# Side-chain changes in a nanobody directed at an HxlR-type helix-turn-helix protein

The surface covered by the binder is made up of helices and their connecting loops, and it mixes aromatic, aliphatic and polar side chains. It belongs to an HTH hxlR-type domain-containing protein from Bacteroidota, and the binder is a 124-residue nanobody (VHH). All structures and binding outcomes here are computed predictions, not experimental measurements.

Target sequence: MKQIERRSDCPISLSLDIFGDKWTLLILRDFIFFNNRHFNELVTVEKISTNILADRLNRLLENDIVKKEVDRNNKSSYLYSLTEKGIDLIPIVIEIYKWGANNIDGNNANSEFKNEVNSNFNKVTSEIVDRIKTTHNNVYKT

Starting nanobody: EVQLVESGGGVVQPGGSLRLSCAASGFTLRFASIYWYRQAAGIERELIASIIPGDSPNYVDSVKGRFTISRDNSENTMYLQMNSLRAEDTGLYYCAAAEKATFDKDPEKYVDYWGQGTLVTVSS

This is the structural model for those sequences.
């Protein structure tokens, strides 16, 4: 990716330059909620194009939000995982879920999970972070 | 070793109710995708109910409004509450779980763990 002049130095604006689009946020959702880690598993419900997916994953790799490793069980494919920097985005994605579940009619939110997010946000967030750290470590251990 | 163990099957009259349980060991259900399948004699096993992480339960049309899938995280157990049972509900019922989420119409190939099945017979 060529170096592009910043729109501004606002931390919100800088963050949006990295993950401020629907496809990037949906890729993060898949890592966080669905535990999907192969290219062909990501954002299939919303039918992301191969070109857009590749572009957004490359941006996440370049910004050290995601890492990519050869799949030990299939050497012709790759596994993607969140880095520590990427794990810091988990609360943001859960807040998007929370806002959508509470404010948008016709959503498909699970009522029990929605209640937990509304009542015990920090606990739910920590449990998801712990699951992600355990899952990602287990994939790479022999 | 991961095990899923179903219980609660039996013989019931039409219009009756049963609650199936599926206890997990060696695997935590809290953030898993969970499923109930059923298989009538001579027919392929069919998905009847599912919960994908964060999403509301989904049901096949023939059981909507009658069956309820749920999970108890403290007991690491999933359930299928079956009400208003009909003769055509007779079959083997399997619980299943996966570490990944999928929205494939046929998620069976993504299932990591299966129970052995529990028989439900609806007859007068």
């Amino acid at each position: 990716m060529k170096q592009i002049e910043r729109r501004s130095d606002c931390p919100i604006s800088l963050s949006l330059d990295i993950f401020g689009d629907k496809w990037t946020l949906l890729i993060l959702r898949d890592f966080i909620f669905f535990n999907n880690r192969h290219f062909n598993e990501l954002v299939t419900v919303e039918k992301i194009s191969t070109n857009i997916l590749a572009d957004r994953l490359n941006r996440l790799l370049e910004n050290d939000i995601v890492k990519k490793e050869v799949d030990r069980n299939n050497k012709s494919s790759y596994l993607y995982s969140l880095t520590e920097k990427g794990i810091d985005l988990i609360p943001i994605v859960i807040e998007i879920y929370k806002w959508g579940a509470n404010n948008i009619d016709g959503n498909n939110a699970n009522s029990e999970f929605k209640n937990e997010v509304n009542s015990n946000f920090n606990k739910v967030t920590s449990e998801i972070v712990d699951r992600i750290k355990t899952t990602h470590n287990n994939v790479y251990k022999t | 070793e991961v095990q899923l163990v179903e219980s609660g099957g039996g013989v019931v009259q039409p219009g009756g109710s049963l609650r199936l349980s599926c206890a997990a060991s060696g695997f935590t259900l809290r953030f898993a995708s969970i499923y109930w399948y059923r298989q009538a004699a001579g027919i392929e096993r069919e998905l009847i109910a599912s919960i994908i992480p964060g999403d509301s339960p989904n049901y096949v049309d023939s059981v909507k409004g009658r069956f309820t899938i749920s999970r108890d995280n403290s007991e690491n157990t999933m359930y299928l509450q079956m009400n208003s049972l009909r003769a055509e509900d007779t079959g083997l019922y399997y619980c299943a779980a996966a570490e990944k989420a999928t929205f494939d119409k046929d998620p069976e190939k993504y299932v990591d763990y299966w129970g052995q099945g529990t028989l439900v017979t609806v007859s007068s």

Residues are numbered sequentially along each chain, without an antibody numbering scheme. Each round is compared with the parent sequence, the best design up to that point.

Round 1. The change is A101I, in the binder's CDR3; the starting design has no reliable pose from which to read the contacts of A101. The variant ranks lower and is dropped. Its placement is also uncertain, so no contact explains the result.

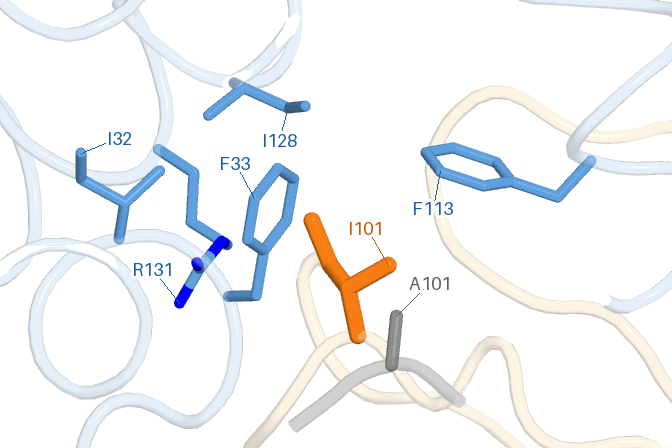
A101I near target F33, F113, I128 and R131, with the old binder laid onto the new pose, the old side chain gray, the new one orange and target residues blue. Dashes in these pictures mark polar contacts in a single prediction; the discussion ignores those that don't recur across predictions.

Round 2. G54P and S56N alter CDR2, where neither old residue has dependable contacts. Computed binding goes up sharply, and this becomes the parent sequence. P54 rests against target F33, Y97 and F113, and its backbone hydrogen-bonds to Y97 and the N110 backbone. Binder N56 lies against target N108 and bonds to the backbones of N108 and A109. The loop probably gains both a nonpolar anchor and polar alignment, though this round cannot separate the changes.

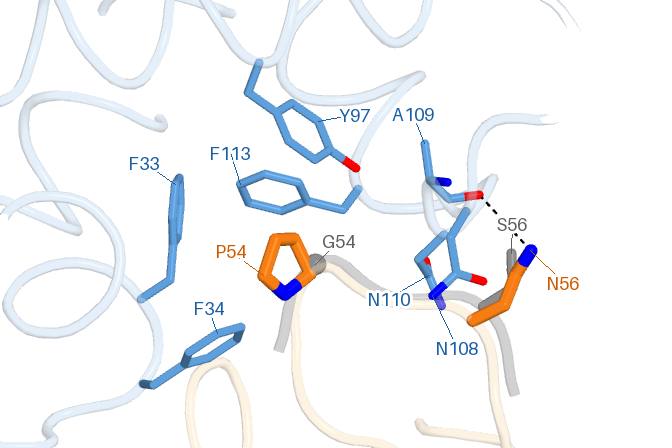
G54P and S56N with target F33, Y97, N108, A109, N110 and F113.

Round 3. F31W enlarges a CDR1 ring that touches target E127, I128 and R131. The ranking is about the same, and F31 stays. Tryptophan keeps I128 and R131 but trades E127 for F113, while binder D55 meets target N108. These gains and losses may cancel.

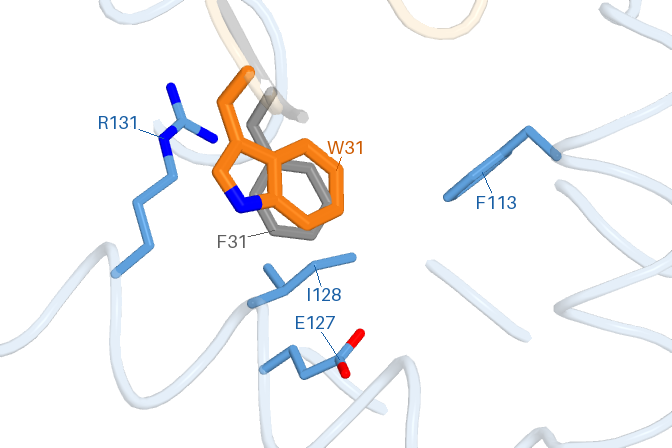
F31W with target F113, E127, I128 and R131.

Round 4. P54G removes the ring lying against target F33, Y97 and F113. The predicted effect is strongly negative, so proline is retained. With glycine the binder again lacks a reliable pose, showing that N56 alone is insufficient. Glycine offers no side chain to bury and probably loosens the loop.

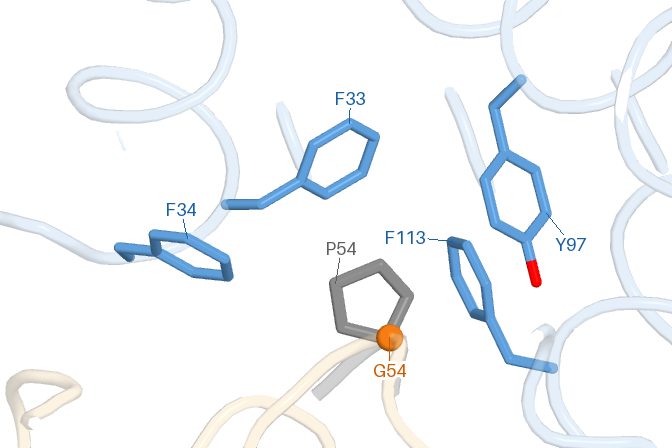
P54G with target F33, F34, Y97 and F113.

Round 5. P54I replaces the same proline, on target F33, Y97 and F113, with a branched side chain. The variant is predicted to bind much more tightly and becomes the parent sequence. Isoleucine preserves the packing and backbone hydrogen bonds and also reaches target F34. Binder D55 gains a backbone hydrogen bond to target N110, while binder K100 leaves target N35. The larger hydrocarbon likely fills the aromatic cluster more completely.

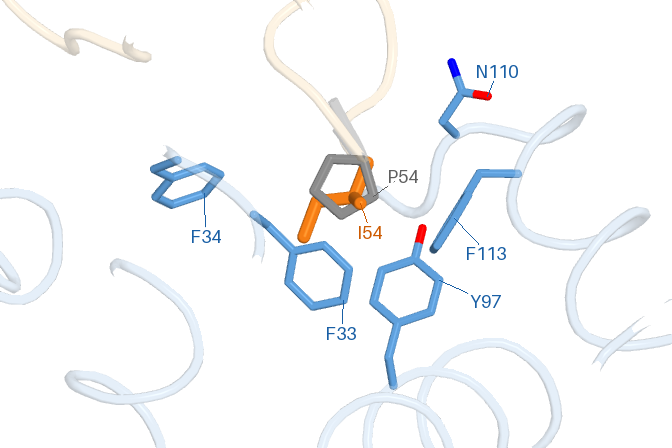
P54I with target F33, F34, Y97, N110 and F113.

Round 6. E99Y changes a CDR3 residue whose backbone hydrogen-bonds to target N35. Computed binding holds roughly level, and the change is not kept. Tyrosine retains that bond and touches target V139, while binder F31 and K100 reach target F113 and Y140, respectively. The contacts do not explain why this extra packing brings no benefit.

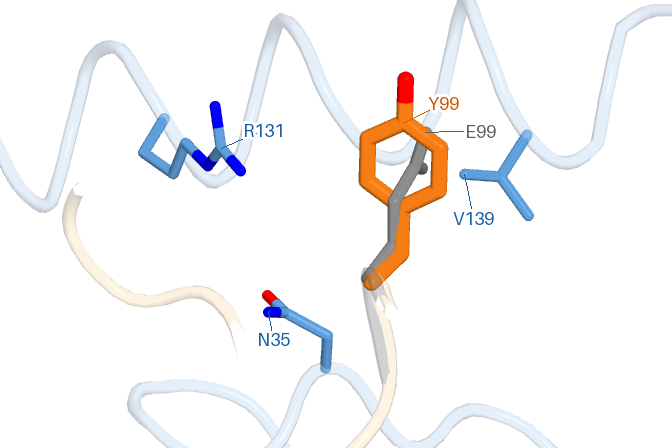
E99Y with target N35, R131 and V139.

Round 7. F31D puts an acid in place of the ring resting on target I128 and R131. This design ranks lower and is set aside. Aspartate forms a salt bridge with R131 but loses I128. An ion pair that competes with water is probably a poor exchange for the nonpolar cover that phenylalanine or tryptophan provides.

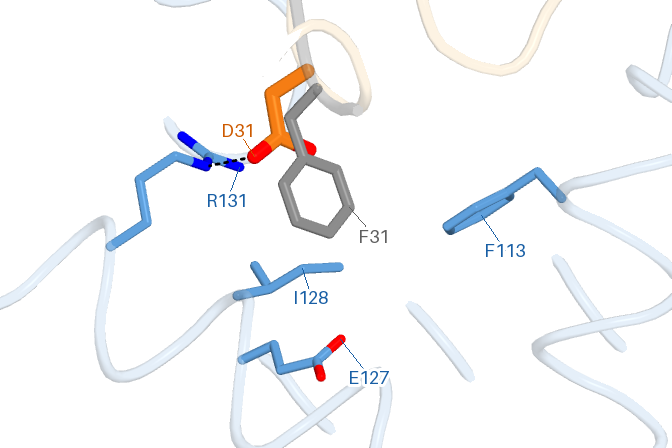
F31D with target F113, E127, I128 and R131.

Round 8. I51V shortens a CDR2 residue that only grazes target N110. The predicted effect is neutral, leaving the parent sequence unchanged. Valine makes the same marginal contact, suggesting that this side chain contributes little to the interface.

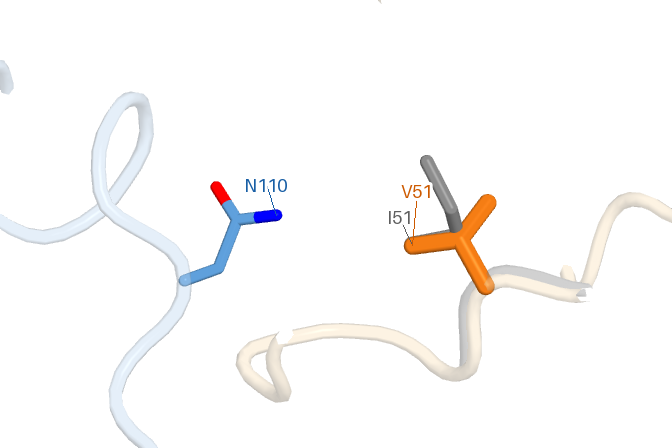
I51V with target N110.

Round 9. P53I and F103Y are made together; P53 in CDR2 brushes target F33 and F34, and F103 in CDR3 sits against target F34 and V45. Computed binding goes down, and neither is kept. I53 now presses on F33 and F34, whereas Y103 retains only V45. Binder I52 and I54 lose target F34, and binder A101 loses its bond to target N36, although binder D55 gains target N108. Disturbed packing around F34 is a likely cause, and either change could be responsible.

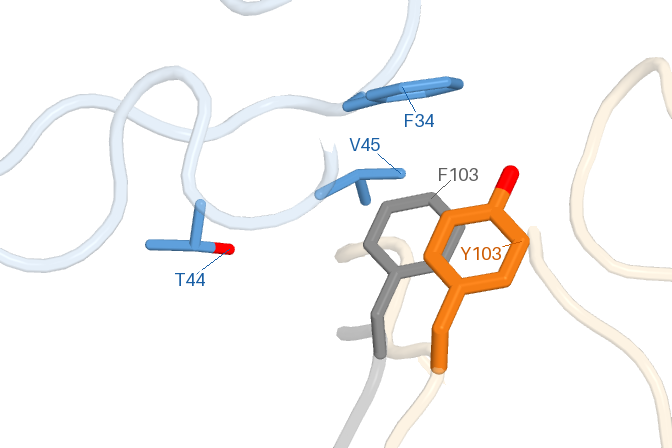
F103Y with target F34, T44 and V45.

Round 10. P53T alone replaces the proline that skims target F33 and F34. The variant ranks far lower and is discarded. Threonine bonds to the F33 backbone and contacts F34, and binder F31 and D55 pick up target F113 and N108, respectively. However, binder I52 and I54 lose F34, and I54 loses its bond to target Y97. Proline probably matters because it shapes the loop that presents its neighbours.

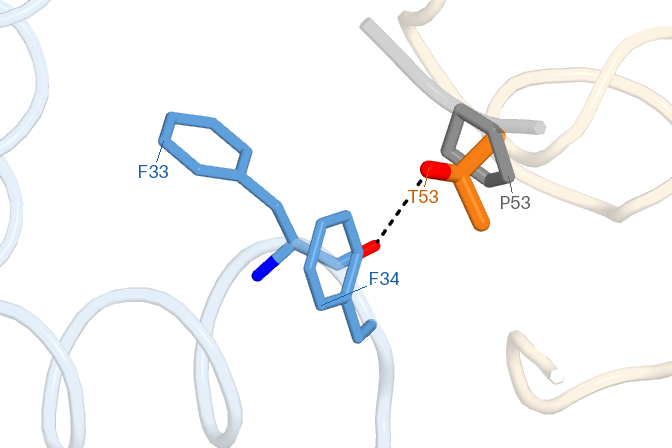
P53T with target F33 and F34.

Round 11. I54E introduces a charge where isoleucine meets target F33, F34, Y97 and F113. The design is predicted to bind much more weakly, so I54 remains. Glutamate stays in the cluster but loses F34 and the Y97 hydrogen bond. Binder I52 also leaves F34, and binder N56 detaches from target N108. Stripping water from a carboxylate among aromatic rings is likely costly.

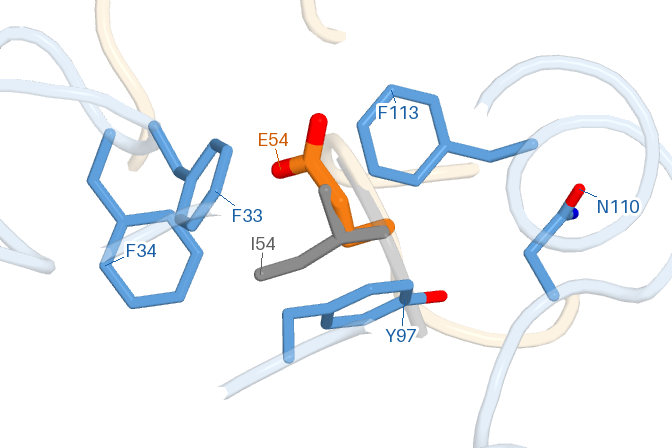
I54E with target F33, F34, Y97, N110 and F113.

Round 12. D55L replaces a CDR2 acid whose backbone hydrogen-bonds to target N110. The predicted effect is positive, and the variant becomes the parent sequence. Leucine makes the same bond, so contacts do not account for the gain. Removing a charge beside the aromatic cluster may help.

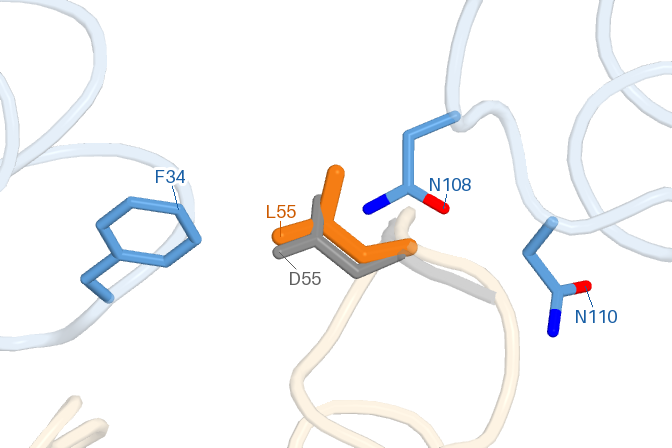
D55L with target F34, N108 and N110.

Round 13. A32K lengthens a CDR1 residue with no persistent target contact. The ranking hardly moves, and alanine is kept. Lysine also finds no stable partner, although binder F31 gains target F113. The position probably lies outside the working interface.

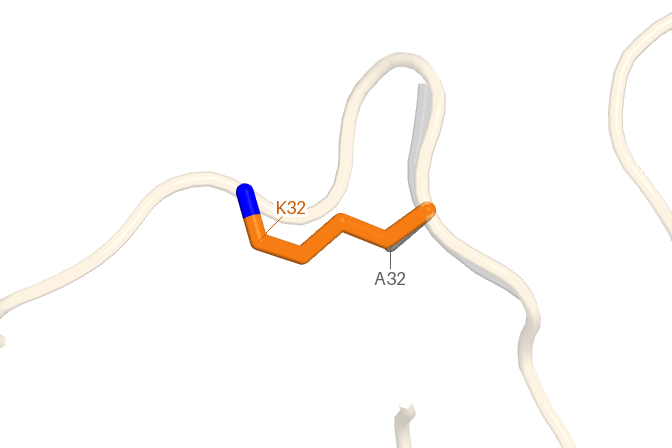
A32K, with no target residue near enough to draw.

Round 14. A101W replaces an alanine that nestles against target F34 and hydrogen-bonds through its backbone to F34 and N36. Computed binding goes down steeply, and the change is dropped. Tryptophan contacts target F33, F34 and R131 but forfeits both bonds. Binder I54 loses F34 and binder K100 loses its packing against target E41, while binder E99 gains a backbone bond to R131. The bulky ring probably displaces the CDR3 backbone.

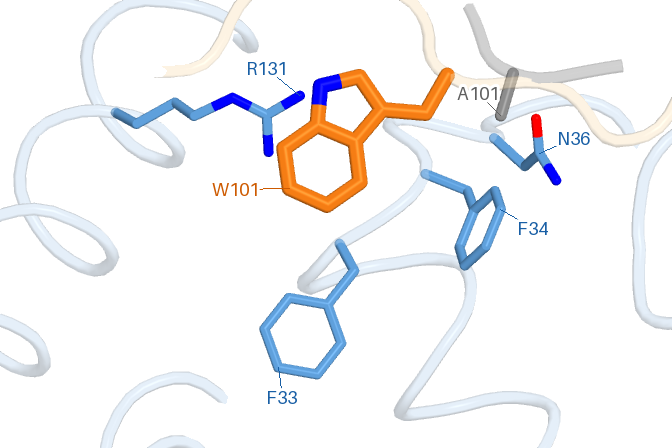
A101W with target F33, F34, N36 and R131.

Round 15. P53A and E99D alter two lightly engaged residues: P53 borders target F33 and F34, and E99 now borders target F34, N35 and R131. The pair ranks lower and is not adopted. A53 touches F34, and D99 forms hydrogen bonds to target N35, R131 and T135 and a salt bridge with R131. Binder F31 and L55 also gain contacts. Yet binder I52 and I54 again lose F34, and the bond from I54 to target Y97 disappears. The resemblance to round 10 suggests that losing proline is responsible, although neither change is isolated.

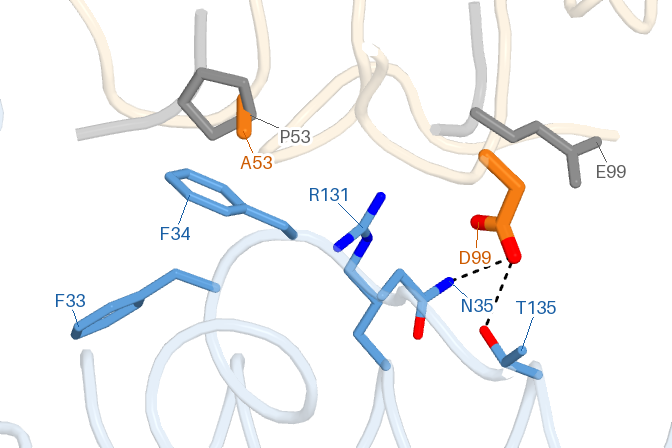
P53A and E99D with target F33, F34, N35, R131 and T135.

The best design is that of round 12, which carries G54I, D55L and S56N. It ranks far higher than the start, and its interface is predicted with confidence.

Final nanobody: EVQLVESGGGVVQPGGSLRLSCAASGFTLRFASIYWYRQAAGIERELIASIIPILNPNYVDSVKGRFTISRDNSENTMYLQMNSLRAEDTGLYYCAAAEKATFDKDPEKYVDYWGQGTLVTVSS

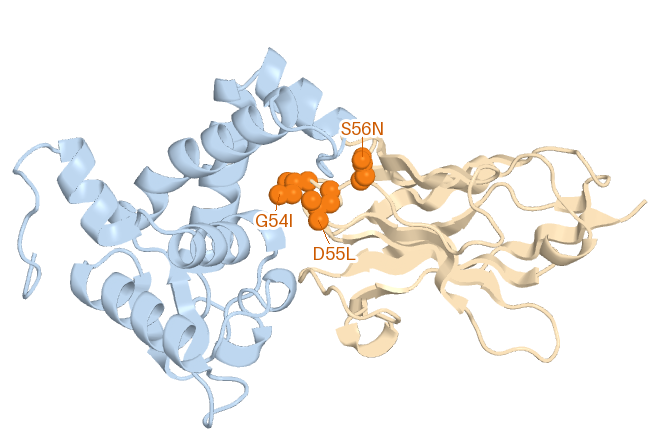
The final complex, with the target pale blue, the binder pale orange and side chains that differ from the start as orange spheres.

The predictions favor a binder that fills the target's aromatic cluster of F33, F34, Y97 and F113 from position 54, with isoleucine preferred to proline. Around this anchor they favor proline at 53, apparently to hold I52 and I54 against target F34, and leucine over aspartate at 55. Binder N56 bonds to the target loop at N108 and A109, though its separate contribution is untested.

In the binder's CDR3, a small A101 allows backbone bonds to target F34 and N36, while F103 covers target F34 and V45, and K100 pairs with target E41. In CDR1, an aromatic residue at 31 suits target I128 and R131, and R30 forms salt bridges with target E116 and E127. The roles of R30, K100 and F103 rest on modelled contacts alone.

The predictions disfavor glycine or glutamate at 54, aspartate at 31, bulk at 101 and replacement of P53. Added contacts do not raise computed binding when they come at the expense of the existing packing around target F34.